# Redesigning a minibinder for an N-acetyltransferase domain-containing protein

Target, an N-acetyltransferase domain-containing protein: MSTSPIIQTVTAADIPEVLRFVLHARAELFPTLGATGMPADLARFEAVYLQGDGRFLIARDEGQIVAAMGYLPYDMRFPQLNYQGRKTVEVVRLFVAPAFRRFGLAGQLYRALEAMAKADRVEVMYLHTHPFLPGAIEFWVRQGFEVVDVEADPVWRTTHMHRAL

Starting binder: GQDDSFFLIFIDDEFKQLFELEFGLSPKAMAIALHNMMDYMNDDGSLDFDGFAAKHGSQLSDEELEKIKRLFEFFERIYVDFYNDKNR

All structures and changes in binding described here were predicted by computation, and none was measured.

## Round 1

The first substitution, Phe82→Tyr, altered a ring in the binder's fourth helix that lay against the target's Pro134 and Gly135. It was predicted to be harmless but no help, so the starting design remained the incumbent. Tyrosine covered the same loop residues, its hydroxyl apparently adding little.

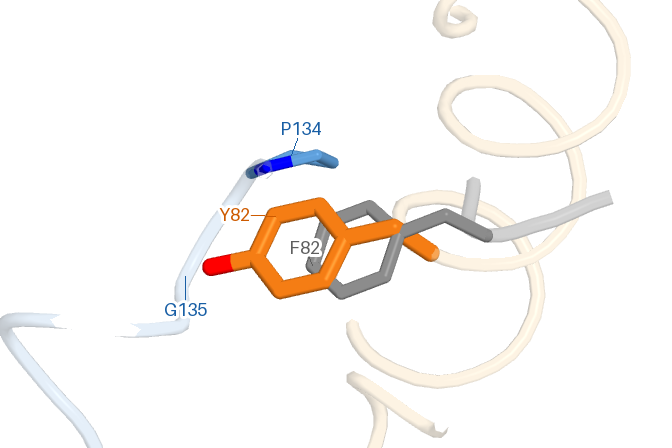
Phe82→Tyr, with the old side chain gray, the new one orange, and target residues Pro134 and Gly135 blue. Only one of the repeated predictions is pictured each time, with dashes for its possible hydrogen bonds; a bond that most other predictions lack is treated as absent in the text.

## Round 2

Asp3→Glu, Phe7→Leu, Lys16→Asp and Phe75→Arg came together. Binder Asp3 had touched target Phe139, Phe7 had grazed target Pro134 and Ala136, Lys16 had met target Trp156 and Thr158, and Phe75 had rested against target Phe132.

The variant was far less likely to bind, by the model, and was dropped. It could not be placed reliably. Putting a charge against Phe132 or removing lysine's long chain from Trp156 may have hurt, but neither was tested alone.

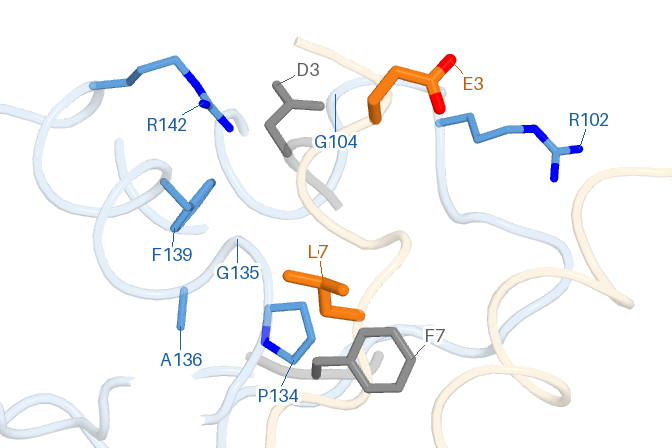
Phe7→Leu and Asp3→Glu, overlaid on the earlier pose, near target Pro134, Ala136 and Phe139.

## Round 3

This round combined Asp4→Leu, Glu14→Met, Ala31→Asp and Tyr79→Met. Binder Asp4 had hydrogen-bonded to the target backbone at Phe103 and Gly104, as Tyr79 had at Phe132. Glu14 had paired with target Arg26, and Ala31 had touched target Val155.

The set was predicted to be very harmful and was discarded. No trustworthy complex emerged, though lost polar bonds and a carboxylate facing valine were plausible causes.

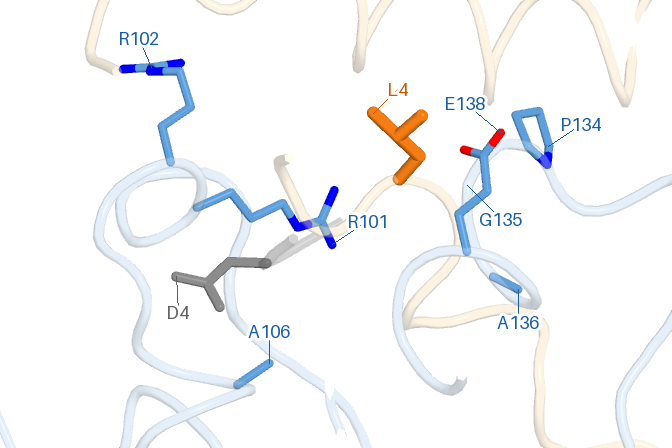
Asp4→Leu, overlaid on the earlier pose, near target Arg101, Arg102 and Pro134.

## Round 4

Glu20→Lys reversed a first-helix charge with no steady partner, while Asp85→Ser replaced a fourth-helix residue salt-bridged to target Arg102. Predicted binding hardly moved, and the incumbent stayed. Lys20 found no lasting contact and Ser85 only brushed the target, suggesting that the bridge was dispensable.

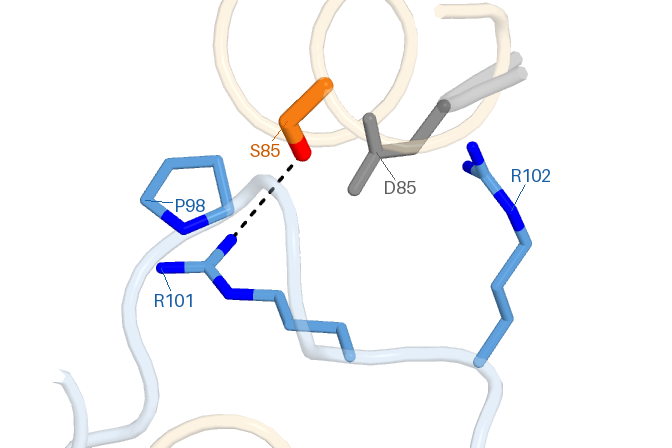
Asp85→Ser beside target Pro98, Arg101 and Arg102.

## Round 5

Phe7→Met changed the loop residue grazing target Pro134 and Ala136, and Asp85→Tyr again replaced the partner of target Arg102. The pair was predicted to be neutral and was not kept. Met7 skimmed target Arg101, while Tyr85 leaned on Arg102 and hydrogen-bonded to the target's Pro98 backbone, seemingly an even trade.

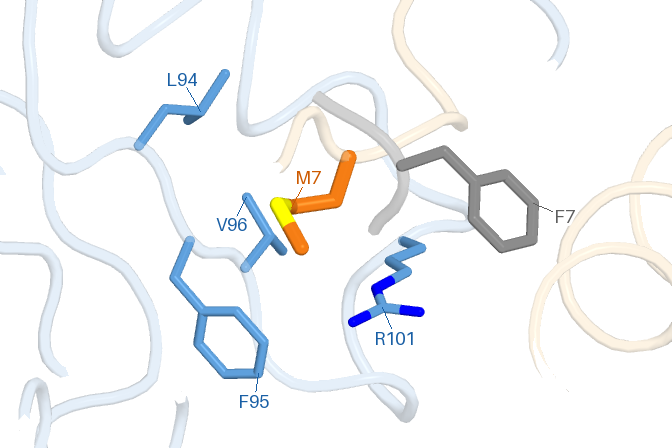
Phe7→Met, with the old binder overlaid on the new pose, near target Phe95 and Arg101.

## Round 6

Leu18→Glu replaced a first-helix contact with target Phe30 and Leu33, and Asp81→Gly removed a fourth-helix salt bridge to target Arg101. The result was neither a better nor a poorer predicted binder, leaving the incumbent in place. Glu18 lay along target Thr32, Leu33 and Thr36, and Gly81 scarcely reached Arg101. Neither original side chain appeared essential.

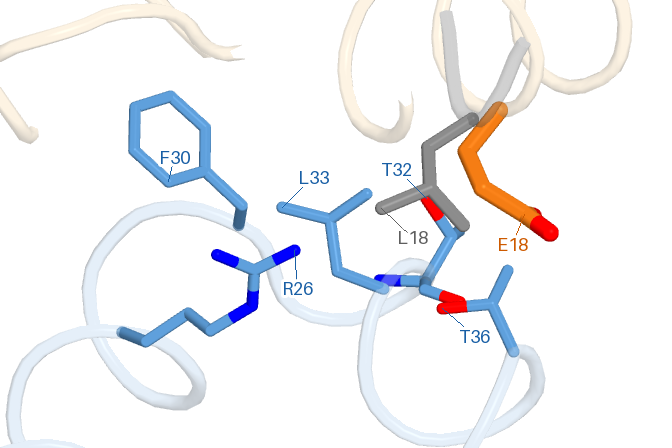
Leu18→Glu among target Phe30, Thr32, Leu33 and Thr36.

## Round 7

Ser5→Ala was paired with Phe15→Glu. The loop serine had only brushed target Arg101, whereas the first-helix phenylalanine had sat against target Leu29 and Phe30.

Together they were predicted to boost binding, and this design became the incumbent. Ala5 met target Phe139, and Glu15 formed a salt bridge with target Arg26. Binder Asp3 also paired with target Arg111. Either the nonpolar contact or the charge pairing could have explained the gain.

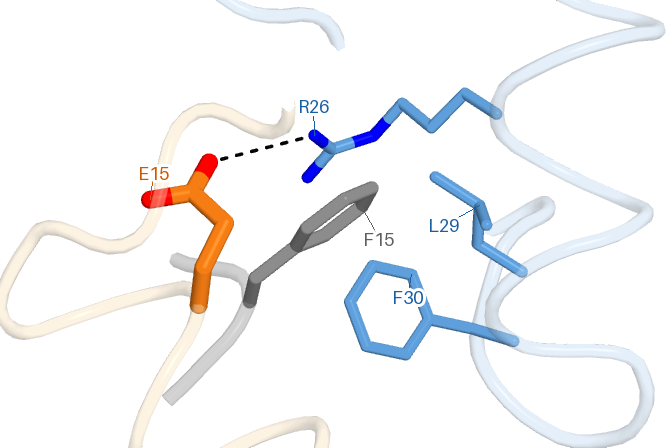
Phe15→Glu beside target Arg26, Leu29 and Phe30.

## Round 8

Ile9→Phe enlarged a loop residue touching target Leu29 and Leu133, and Asp85→Ser changed one that by now had no steady contact. By the model, the variant was about as likely to bind, and it was not adopted. Phe9 reached the same leucines, so either hydrophobic shape seemed acceptable.

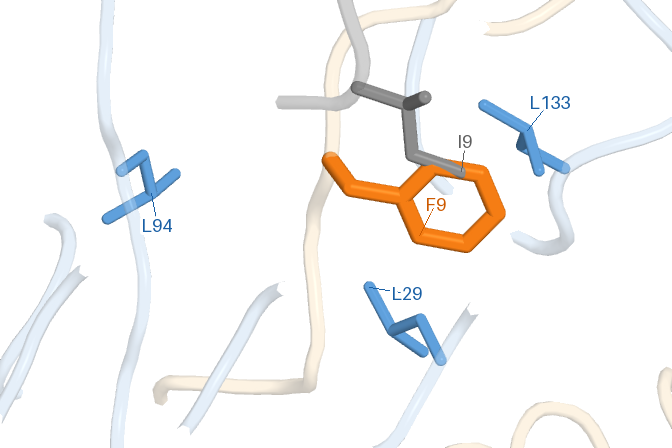
Ile9→Phe among target Leu29, Leu94 and Leu133.

## Round 9

Ile9→Phe and Asp85→Ser returned, joined by Met38→Lys and Met41→Val. Met38, in the binder's second helix, had grazed target Pro131 and Phe132, while loop residue Met41 had no regular partner.

This was a better predicted binder, and all four substitutions were carried forward. Phe9 kept the leucine contacts, Ser85 remained peripheral, and neither Lys38 nor Val41 held the target. Elsewhere, binder Ile11 and His35 regained hydrogen bonds to target His128 and Val155, respectively. Comparison with round 8 implicated one or both methionine replacements, perhaps acting with the others, but their own contacts offered no explanation.

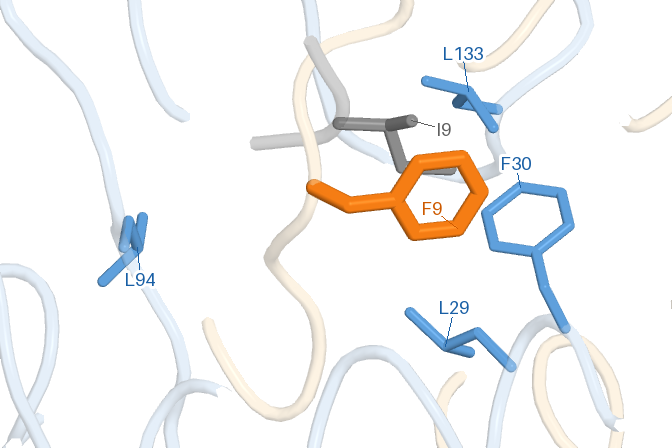
Ile9→Phe with target Leu29, Phe30, Leu94 and Leu133.

## Round 10

Next came Asp4→Asn, Leu8→Val, Asp12→Phe and Glu22→Trp. Binder Asp4 had skimmed the target loop around Phe103, Leu8 had rested on target Leu94, Asp12 had grazed target His128, and Glu22 had hydrogen-bonded to target Thr32.

The combination was predicted to diminish binding and was set aside. Asn4 bonded to target His24, Val8 shifted to target Phe95, Phe12 met target Arg93, and Trp22 touched Thr32 without the hydrogen bond. The new contacts presumably failed to repay those lost.

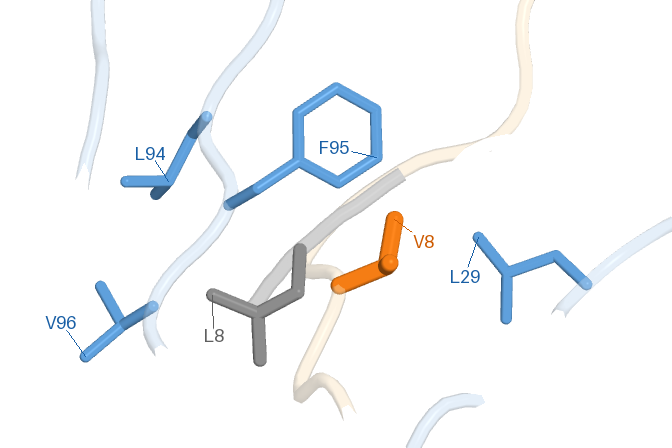
Leu8→Val near target Leu94, Phe95 and Val96.

## Round 11

Leu18→Ala alone shortened the side chain lying against target Phe30 and Leu33. It was predicted to be helpful and gave a new incumbent.

Ala18 still touched Leu33, and its backbone hydrogen-bonded to target Thr32. Farther away, binder Phe6 and Leu8 formed backbone-to-backbone hydrogen bonds with Val96 and Leu94 of a target strand. The smaller residue may have let the binder settle into this pairing. That fitted round 6, where glutamate, with similar bulk to leucine, brought no evident gain.

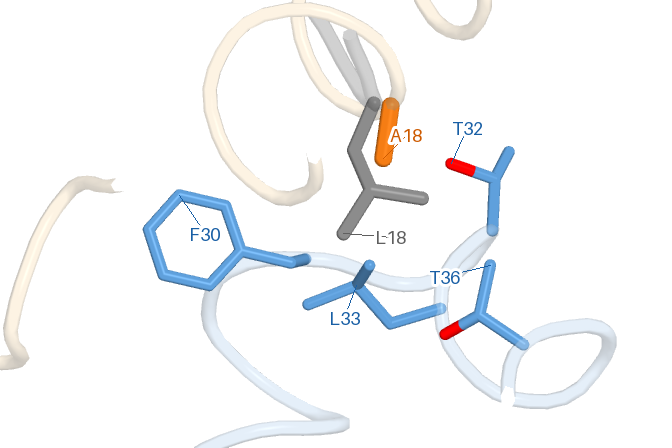
Leu18→Ala beside target Phe30, Thr32 and Leu33.

## Round 12

Asn87→Lys altered the end of the fourth helix, where asparagine had no persistent target contact. It was predicted to be harmless, without displacing the incumbent. Lysine found no partner either, which probably explained the indifference.

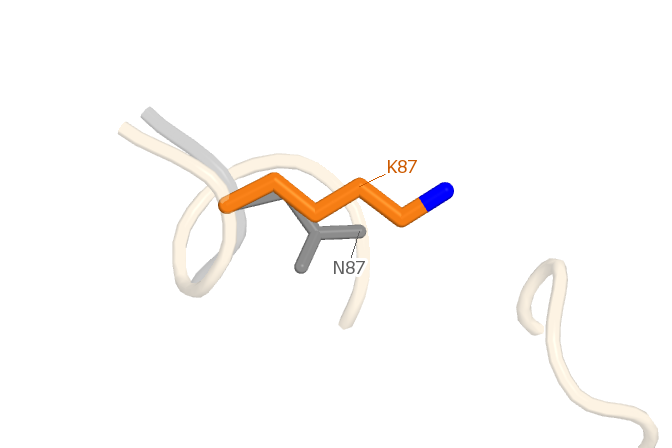
Asn87→Lys, with no target residue close enough to draw.

## Round 13

Tyr79→Leu removed a fourth-helix ring resting on target Pro134. Predicted binding was sharply diminished, so tyrosine stayed. Leu79 still touched the proline, but binder Ile78 no longer did, and Phe6 lost its hold on target Val96 and Arg101. Aromatic faces stack well against proline, and this one may have positioned the wider interface.

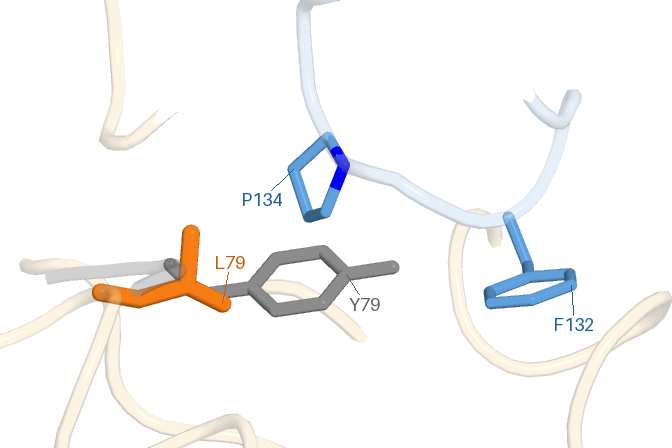
Tyr79→Leu beside target Phe132 and Pro134.

## Round 14

Leu8→Ser, Phe9→Ile, Lys16→Met and His35→Lys were tried together. Leu8 had contacted target Leu94 and Trp140, Phe9 target Leu29 and Phe30, and Lys16 target Trp156. His35 had touched target Phe132 and Arg157 while hydrogen-bonding to the target backbone at Pro154 and Val155.

A far poorer predicted binder resulted, and it was rejected. Ser8 lost Trp140 and the backbone bond to Leu94, Ile9 lost Phe30, and Lys35 disengaged, although Met16 kept Trp156. Positions 8 and 35 were the likeliest causes, but neither was isolated.

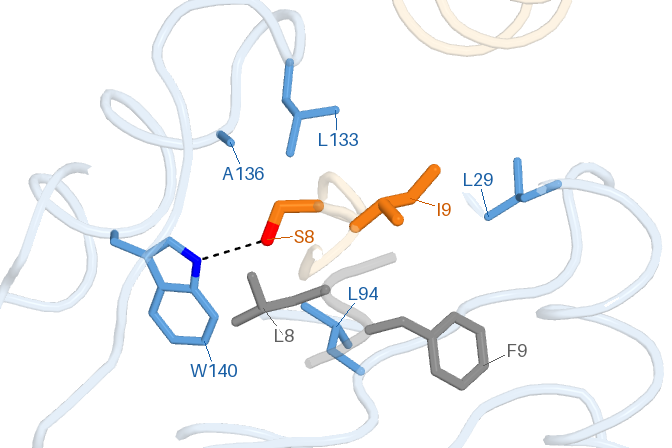
Leu8→Ser and Phe9→Ile, with the old binder overlaid on the new pose, near target Leu29, Leu94 and Trp140.

## Round 15

Phe10→His changed a loop residue in only glancing contact with target His128. The model made this variant less likely to bind, and the incumbent stood. His10 settled against target Val92 and His128, but binder Phe6 and Leu8 lost their backbone bonds to the target strand. The closer local fit may have pulled the loop out of register.

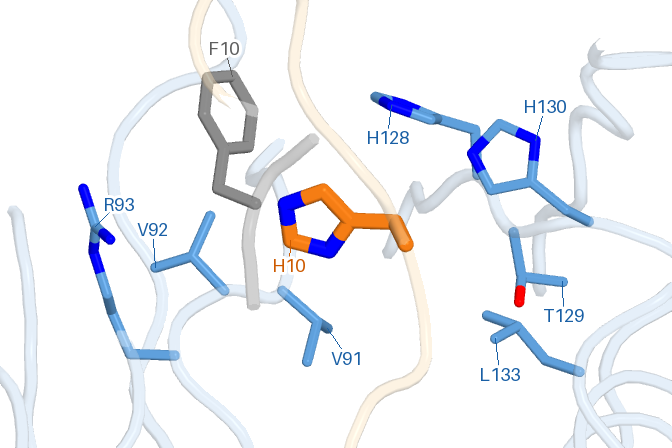
Phe10→His, with the old binder overlaid on the new pose, near target Val92 and His128.

## The final design and what the target wants

The best design came from round 11 and carried Ser5→Ala, Ile9→Phe, Phe15→Glu, Leu18→Ala, Met38→Lys, Met41→Val and Asp85→Ser. It was a far better predicted binder than the start, with a confidently modelled interface.

Final binder: GQDDAFFLFFIDDEEKQAFELEFGLSPKAMAIALHNMKDYVNDDGSLDFDGFAAKHGSQLSDEELEKIKRLFEFFERIYVDFYNSKNR

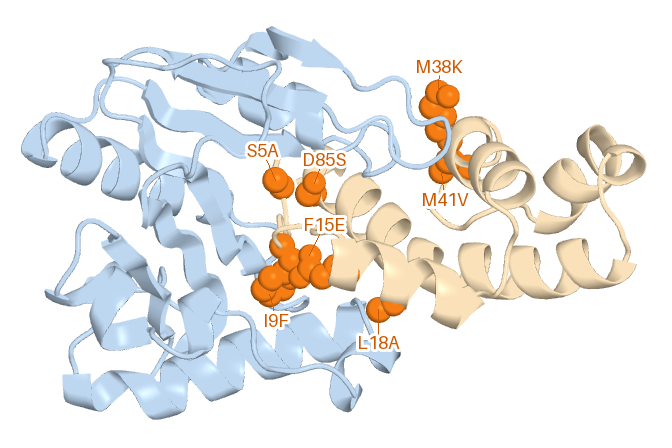
The final complex, with the target pale blue, the binder pale orange, and side chains that differ from the start as orange spheres.

The predictions favored an N-terminal loop paired with the target's Leu94–Val96 strand through the backbone of binder positions 6 and 8, with nonpolar side chains at 5, 8, 9 and 10. In the first helix they favored a small residue at 18 and, tested only alongside Ala5, glutamate at 15 facing target Arg26. Tyrosine at 79, against target Pro134, was strongly preferred to leucine. Histidine at 35, bonding to the target's Pro154–Val155 backbone, also looked worth keeping, though the evidence was less direct.

Binder positions 20, 81, 82, 85 and 87 tolerated the replacements tried. What the predictions argued against was losing the ring at 79, disturbing the strand pairing and, more tentatively, placing charges at 31 or 75 against the target's hydrophobic Val155 and Phe132.